Designing a minibinder against an IS110 family transposase

The binder covers a surface of the target made mostly of β-strands and their connecting loops, where small nonpolar side chains lie among histidines and acidic residues. The target is an IS110 family transposase from Actinomycetes, possibly a single domain of it. The binder is a helical protein of 80 residues that initially meets this surface mainly through its second and fourth helices.

Target sequence: MSETAVTTQVVVLGVDTHQQTHHAAIAATDGRPLADREFPTTTAGYTQLWQWACGFGRVEDAAVESSASYGAGLTRMLTAEGVRVIEVNTPDLPRRYAHGKTDQ

Starting binder: QELILLSKLSRRARAWFFAATYVIYQAAKEKGKVDLEDIFKKAREFLKNELGFSDETIERMAYDIEKNMKEKLEEEEEEQ

Co-folded model of the target and the binder:
Amino acid sequence: MSETAVTTQVVVLGVDTHQQTHHAAIAATDGRPLADREFPTTTAGYTQLWQWACGFGRVEDAAVESSASYGAGLTRMLTAEGVRVIEVNTPDLPRRYAHGKTDQ
Amino acid sequence: QELILLSKLSRRARAWFFAATYVIYQAAKEKGKVDLEDIFKKAREFLKNELGFSDETIERMAYDIEKNMKEKLEEEEEEQ
């Protein structure tokens, strides 16, 4: 090829999910932190998150929290876009601290 | 209110931890030597040094997440 393809930055997406909002962080594959932003847990929010992330480069991989299934909608959309998604199940930290120290 | 604030900080830390851990993991995988505990250590250091999270926030966030991520990443290794 007479032109080297423009190097599109490859990025990795990390998402903490919750009932009302998702918090997304995006890093370059060389480890540079690029940005983080919060989006609503809605179909429109997933689209906004995706468009925001694509502004930094090609999203090839994502690690998405799946506690209480809040991340299922985002995971479905990312998979449809061709992203390799690893789902991470984490404890509900606010519930753990509110209940684990006192019986309710 | 402290528990709610710590939860919010922990949630932001989790997002960055997921991203950082996966980036470090992919680099280690390309080199053919994956040490998940070393990867998690580097991800914690990244949160502290590059993003300024406190040790308390990192410790609270990391214990349960690292356990779960280790399980998921080991599943990815077996697919290869």

All structures and binding effects described here are computed estimates, which only experiments could confirm. Each candidate is made from, and compared with, the baseline, meaning the best design found up to that point. Changes always refer to the binder.

1. The first candidate combines R11L, R12T, R60V and L73V. In helix 2, R11 forms a salt bridge with target D16, lies against H18 and hydrogen-bonds to the backbone of T21, while R12 rests on target H23 and pairs with D36. In helix 4, R60 touches target Y97 and L73 grazes I86. Predicted affinity is far lower, and the starting design remains the baseline. The candidate cannot be placed reliably on the target, so its contacts are unknown. Removing two positive charges from an acidic patch is a plausible cause, although the four changes cannot be separated.

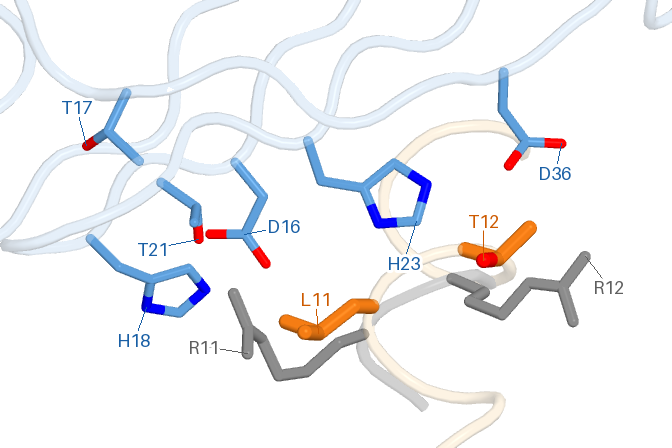
R11L and R12T near target D16, H18, T21, H23 and D36, with old side chains in gray, new ones in orange and target residues in blue. Only one of the repeated predictions is pictured each time, with dashes for its possible hydrogen bonds; the text counts only contacts that most of the models share.

2. This candidate carries F18V, V23L and Q26R in helix 2, and K72A in helix 4. F18 packs against target V15, E65 and V88, and V23 against target V12 and T29. Q26 only brushes target R84, and K72 lies along target I86 and E87. The combination is computed to be favorable, and all four changes enter the baseline. V18 now sits on target G14, A63 and E65, L23 touches T29, and A72 contacts V88. R26 forms salt bridges with target E60 and D61. Binder Y22 gains target A63, while binder D64 loses P91 and binder N68 loses its hydrogen bond to the N89 backbone. The new charge pairing and a closer fit of the smaller side chains may both help, but no single change can be credited.

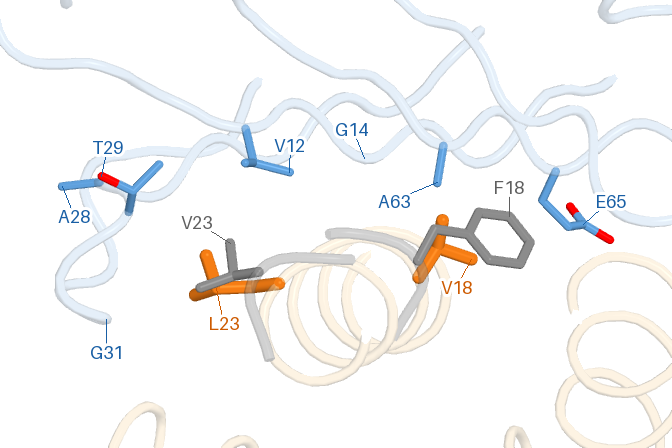
F18V and V23L with target V12, G14, T29, A63 and E65.

3. N68A shortens a helix 4 residue that rests against target N89. This change is predicted to be advantageous and is carried forward. The alanine packs on target T90 instead, and binder Y22 loses its contact with target A63. Since the asparagine no longer made its backbone hydrogen bond, it may have occupied this spot with little return. A methyl group needs no polar partner, and alanine also favors a helix.

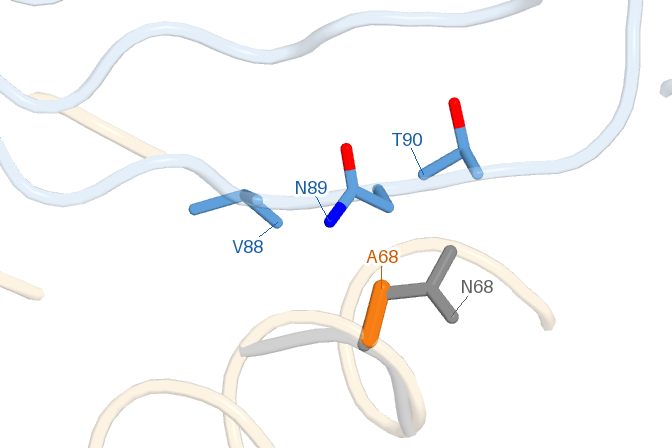
N68A beside target V88, N89 and T90, with the old binder superimposed on the new pose.

4. D64E adds one methylene to an acidic residue of helix 4 that touches target P91. Predicted affinity is essentially unchanged, so the baseline keeps aspartate. The glutamate makes only glancing contact with target T90 and P91. It preserves the charge and finds no new polar partner, which probably explains the indifference.

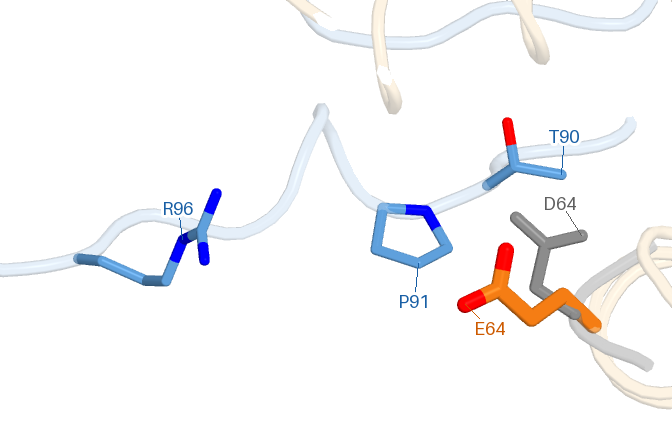
D64E near target T90, P91 and R96.

5. R12K exchanges one basic residue for another where the arginine lies against target H23 and D36 and forms a salt bridge with the latter. The change is predicted to be tolerated, with no gain, and is not adopted. Lysine reproduces both the packing and the salt bridge. A long, positively charged side chain appears sufficient here, without the particular geometry of a guanidinium group.

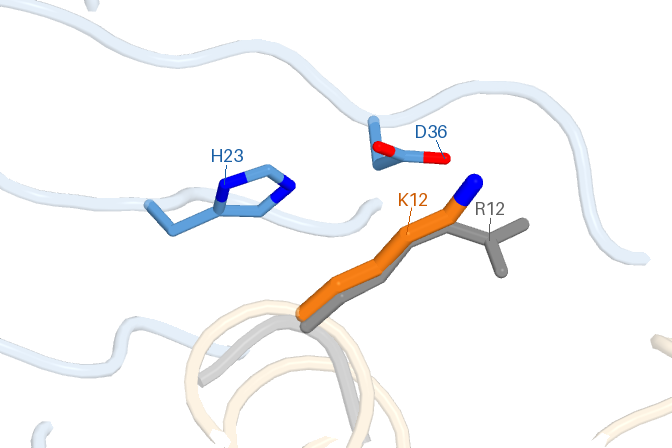
R12K with target H23 and D36.

6. Y22G removes an aromatic side chain of helix 2 that packs against target D61 and I86. The computed effect is neutral, and the baseline retains tyrosine. Glycine scarcely reaches target V12, but neighboring binder residues make new contacts: A19 with target A25, Y25 with target I86, and R26 with target T29. These may compensate for the missing ring. A residue can sit well within an interface and still be dispensable in the prediction.

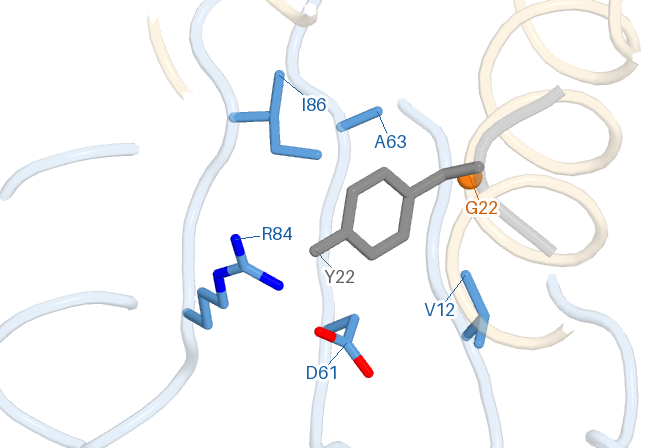
Y22G among target V12, D61, A63, R84 and I86.

7. S7K, L23A, Y63K and M69F are made together. S7 in helix 1 and Y63 in helix 4 have no persistent contact with the target. L23 lies on the target loop at T29 and G31, and M69 on target V88. The set is predicted to be tolerated but no better, and the baseline stands. Neither lysine engages the target, A23 touches target V12, and F69 spans target I86 and V88. Binder V18, A19 and Y22 pick up target E65, A25 and A62, respectively, while binder E76 leaves target I86. The packing seems to be redistributed with little net effect.

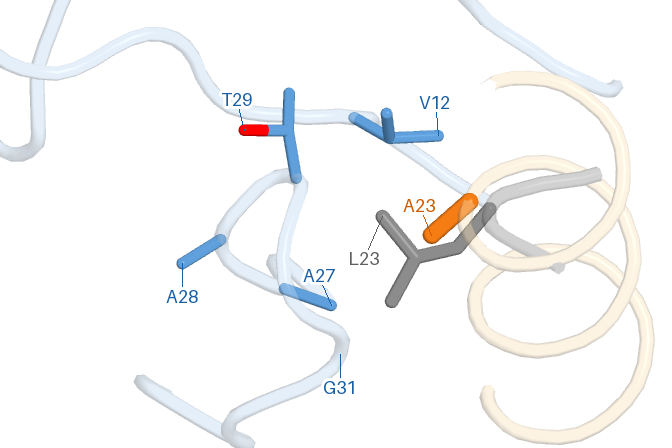
L23A beside target V12, A27, A28, T29 and G31.

8. E59R reverses the charge of a helix 4 residue that makes no lasting contact with the target. Predicted affinity stays about level, and the change is set aside. The arginine also fails to engage the target. Added positive charge presumably counts for little when it has no partner within reach.

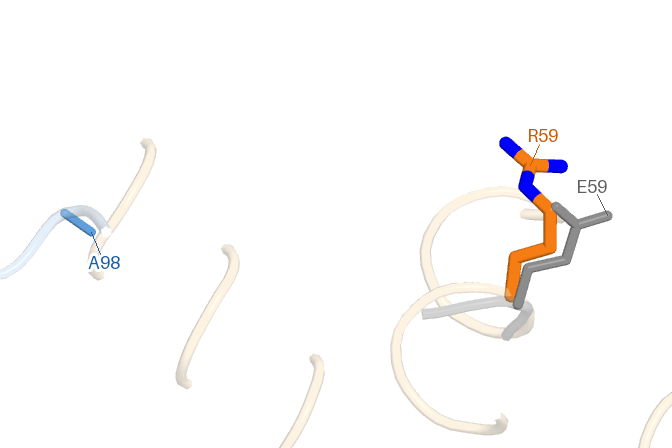
E59R and target A98.

9. This candidate contains R12Q, R14Q, L23F and Y63Q. R12 pairs with target D36, and R14, also in helix 2, forms salt bridges with target D16 and E65 and a hydrogen bond to T90. L23 touches target T29 and G31, while Y63 has no steady partner. Together the changes are predicted to be severely damaging, and none is kept. Q12 still packs on target H23 and D36, but a hydrogen bond replaces its salt bridge. Q14 merely rests against target D16. F23 spreads over target V12, T29, D30 and G31, and binder V18 trades target G14 for E65. The lost charge pairs are the likeliest cause, since glutamine can donate hydrogen bonds but cannot balance a carboxylate. The bulk of F23 may also contribute.

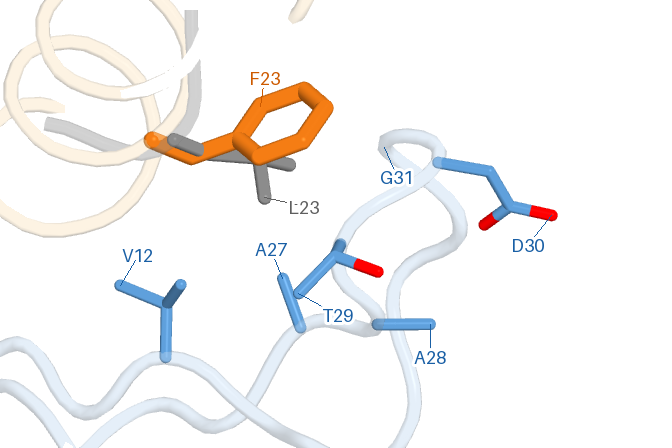
L23F with target V12, T29, D30 and G31.

10. S7K is now made alone, at the helix 1 position where serine has no regular contact with the target. It is computed to be neither favorable nor unfavorable, and serine stays. In this model the lysine comes near target R96, a like charge. Any repulsion appears small, perhaps because flexible side chains at the edge of an interface can turn toward solvent.

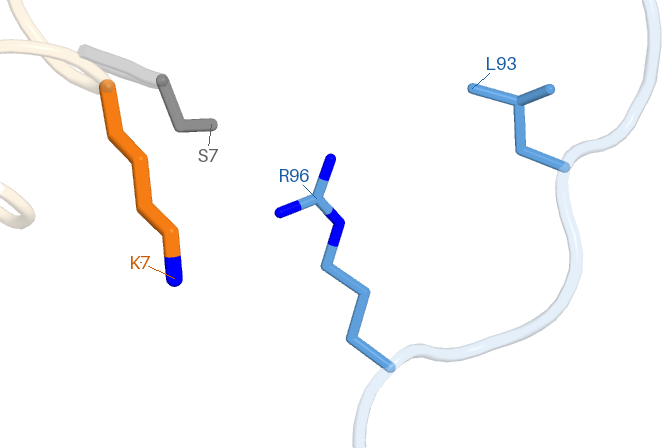
S7K near target L93 and R96.

11. R11I and R14E in helix 2 accompany I65M and A68L in helix 4. R11 makes a salt bridge with target D16, hydrogen-bonds to D16 and T21, and lies against H18. R14 bridges target D16 and E65 and bonds to T90. Binder I65 grazes target T90, and A68 packs on it. This candidate is computed to be unfavorable and is discarded. I11 contacts target H18 and H23 without the polar bonds, and E14 places a negative charge beside target D16 and E65. M65 and L68 touch the target only lightly, the leucine along V88 to P91. Turning attraction into repulsion at position 14 is a likely explanation, consistent with candidate 9, although neither candidate isolates that position.

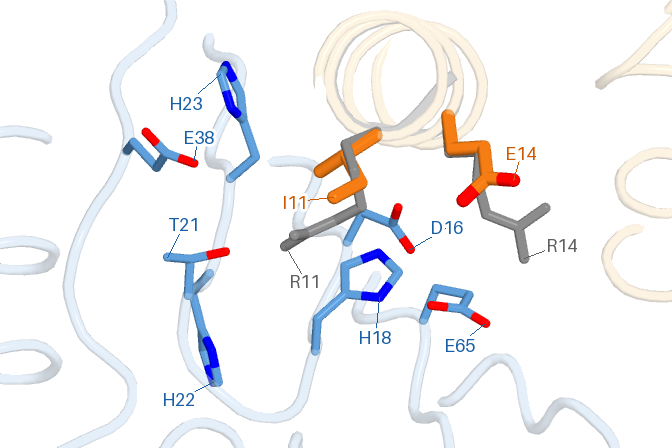
R11I and R14E with target D16, H18, T21, H23, E38 and E65.

12. S7E, I24R, Y63K and D64E are combined. Of the original residues, only D64 holds a contact with the target, at P91. The outcome is little difference in predicted affinity, so the baseline is retained. E7, R24 and K63 remain without steady partners, E64 packs against target T90 and P91, and binder Y22 gains target A63. The new charges apparently lie too far from the binding surface to matter much.

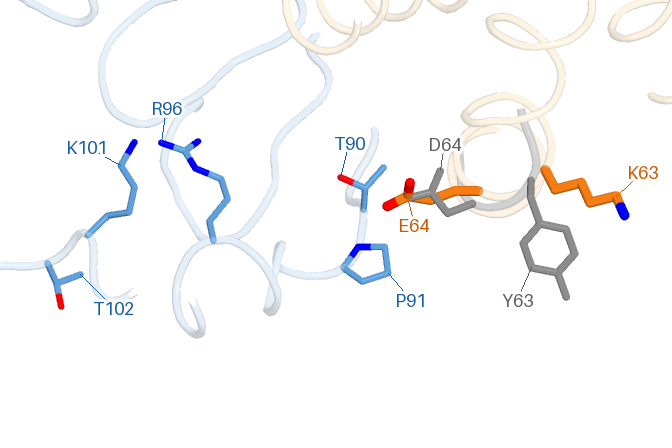
D64E and Y63K with target T90, P91, R96, K101 and T102.

13. R11N shortens and neutralizes the arginine that pairs with target D16, hydrogen-bonds to D16 and T21, and packs on H18. The change is predicted to be tolerated, though it offers no advantage and is not carried forward. N11 packs against target H18 and hydrogen-bonds to it, while binder K8 gains a salt bridge with target E38. These interactions may offset the ones lost. The result suggests that arginine is not essential here, and that its absence alone need not explain candidates 1 and 11, which put nonpolar residues at this position.

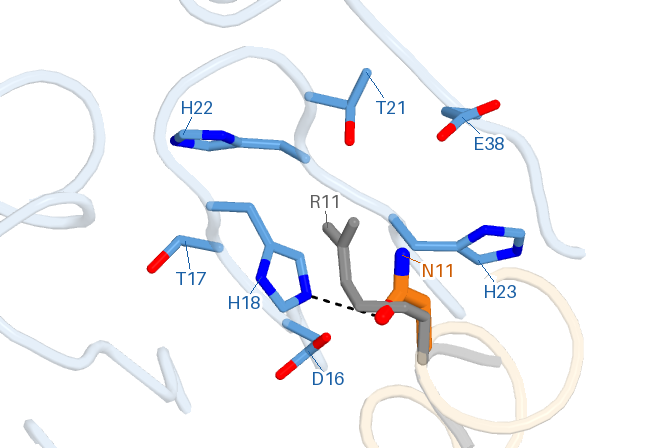
R11N among target D16, H18, T21, H23 and E38.

14. S7E, made by itself, puts an acid in place of the helix 1 serine, which has no stable target contact. The computed effect is negligible, and the baseline is unchanged. Glutamate likewise finds no partner. Because serine, lysine and glutamate all perform similarly, position 7 seems to contribute little to recognition.

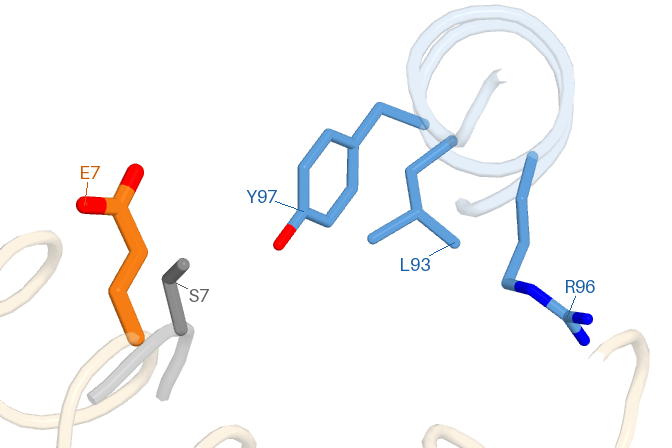
S7E near target L93, R96 and Y97.

15. E50R reverses a charge in helix 3, where the glutamate just brushes target P33. Predicted affinity is higher, and R50 joins the baseline. The arginine packs against target P33 and hydrogen-bonds to the backbone of G31. Elsewhere, binder K8 gains a hydrogen bond to target T90, and binder I65 packs on the same residue. Arginine probably suits this loop because its long stem can lie on the proline while its tip donates to a backbone carbonyl, which glutamate cannot do.

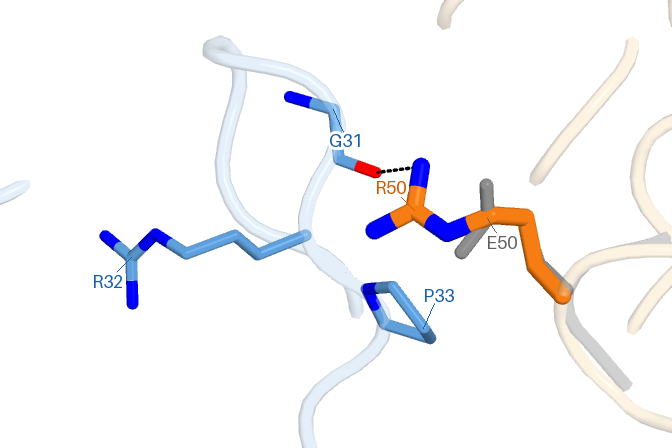
E50R beside target G31, R32 and P33.

16. A15L, L23I, F46I and A72M are introduced together. In helix 2, A15 sits against target H23, and L23 against T29 and G31. F46 in helix 3 packs on target P33, and A72 in helix 4 on target V88. The combination is computed to be strongly unfavorable and is rejected. No dependable bound arrangement emerges, so contacts cannot explain the result. Enlarging two alanines that already touch the target could crowd the interface, but the two isoleucines may share responsibility.

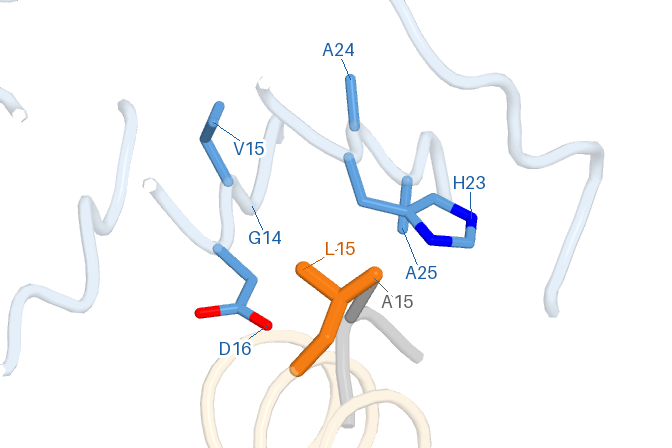
A15L with target G14, V15, D16, H23, A24 and A25.

The best design overall is candidate 15, which carries F18V, V23L, Q26R, E50R, N68A and K72A. Its predicted affinity is far higher than that of the starting binder, and its interface is modelled with confidence.

Final binder: QELILLSKLSRRARAWFVAATYLIYRAAKEKGKVDLEDIFKKAREFLKNRLGFSDETIERMAYDIEKAMKEALEEEEEEQ

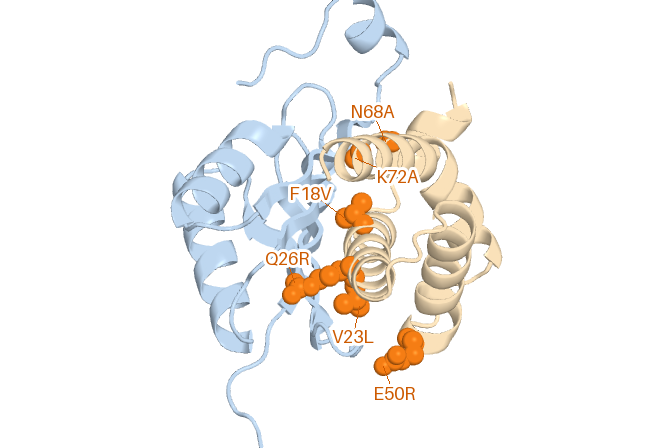
The final complex, with the target in pale blue, the binder in pale orange and the side chains that differ from the start as orange spheres.

The predictions favor a binder that places positive charges directly against this target's acids. Helix 2 carries most of them: R14 meets target D16 and E65, arginine or lysine at position 12 meets target D36, and R26 meets target E60 and D61. Position 11 accepts arginine or asparagine, both able to hydrogen-bond near target H18. From helix 3, R50 is favored at the target's G31 to P33 loop.

Between these polar contacts, the favored design packs small side chains against the target: A15 on H23, V18 on G14 and A63, A68 on T90, and A72 on V88. Of these, only A68 is supported by a single change. Binder W16, never varied, covers target A25, I26, P33, A35 and D36, and binder F46 also rests on P33. Binder positions 7, 22, 59 and 64 accept the replacements tried with little predicted effect.

The patterns to avoid, all inferred from combined changes, are removing the positive charges at binder positions 12 and 14, placing an acid opposite target D16 and E65, making position 11 nonpolar, and enlarging the alanines that lie against the target.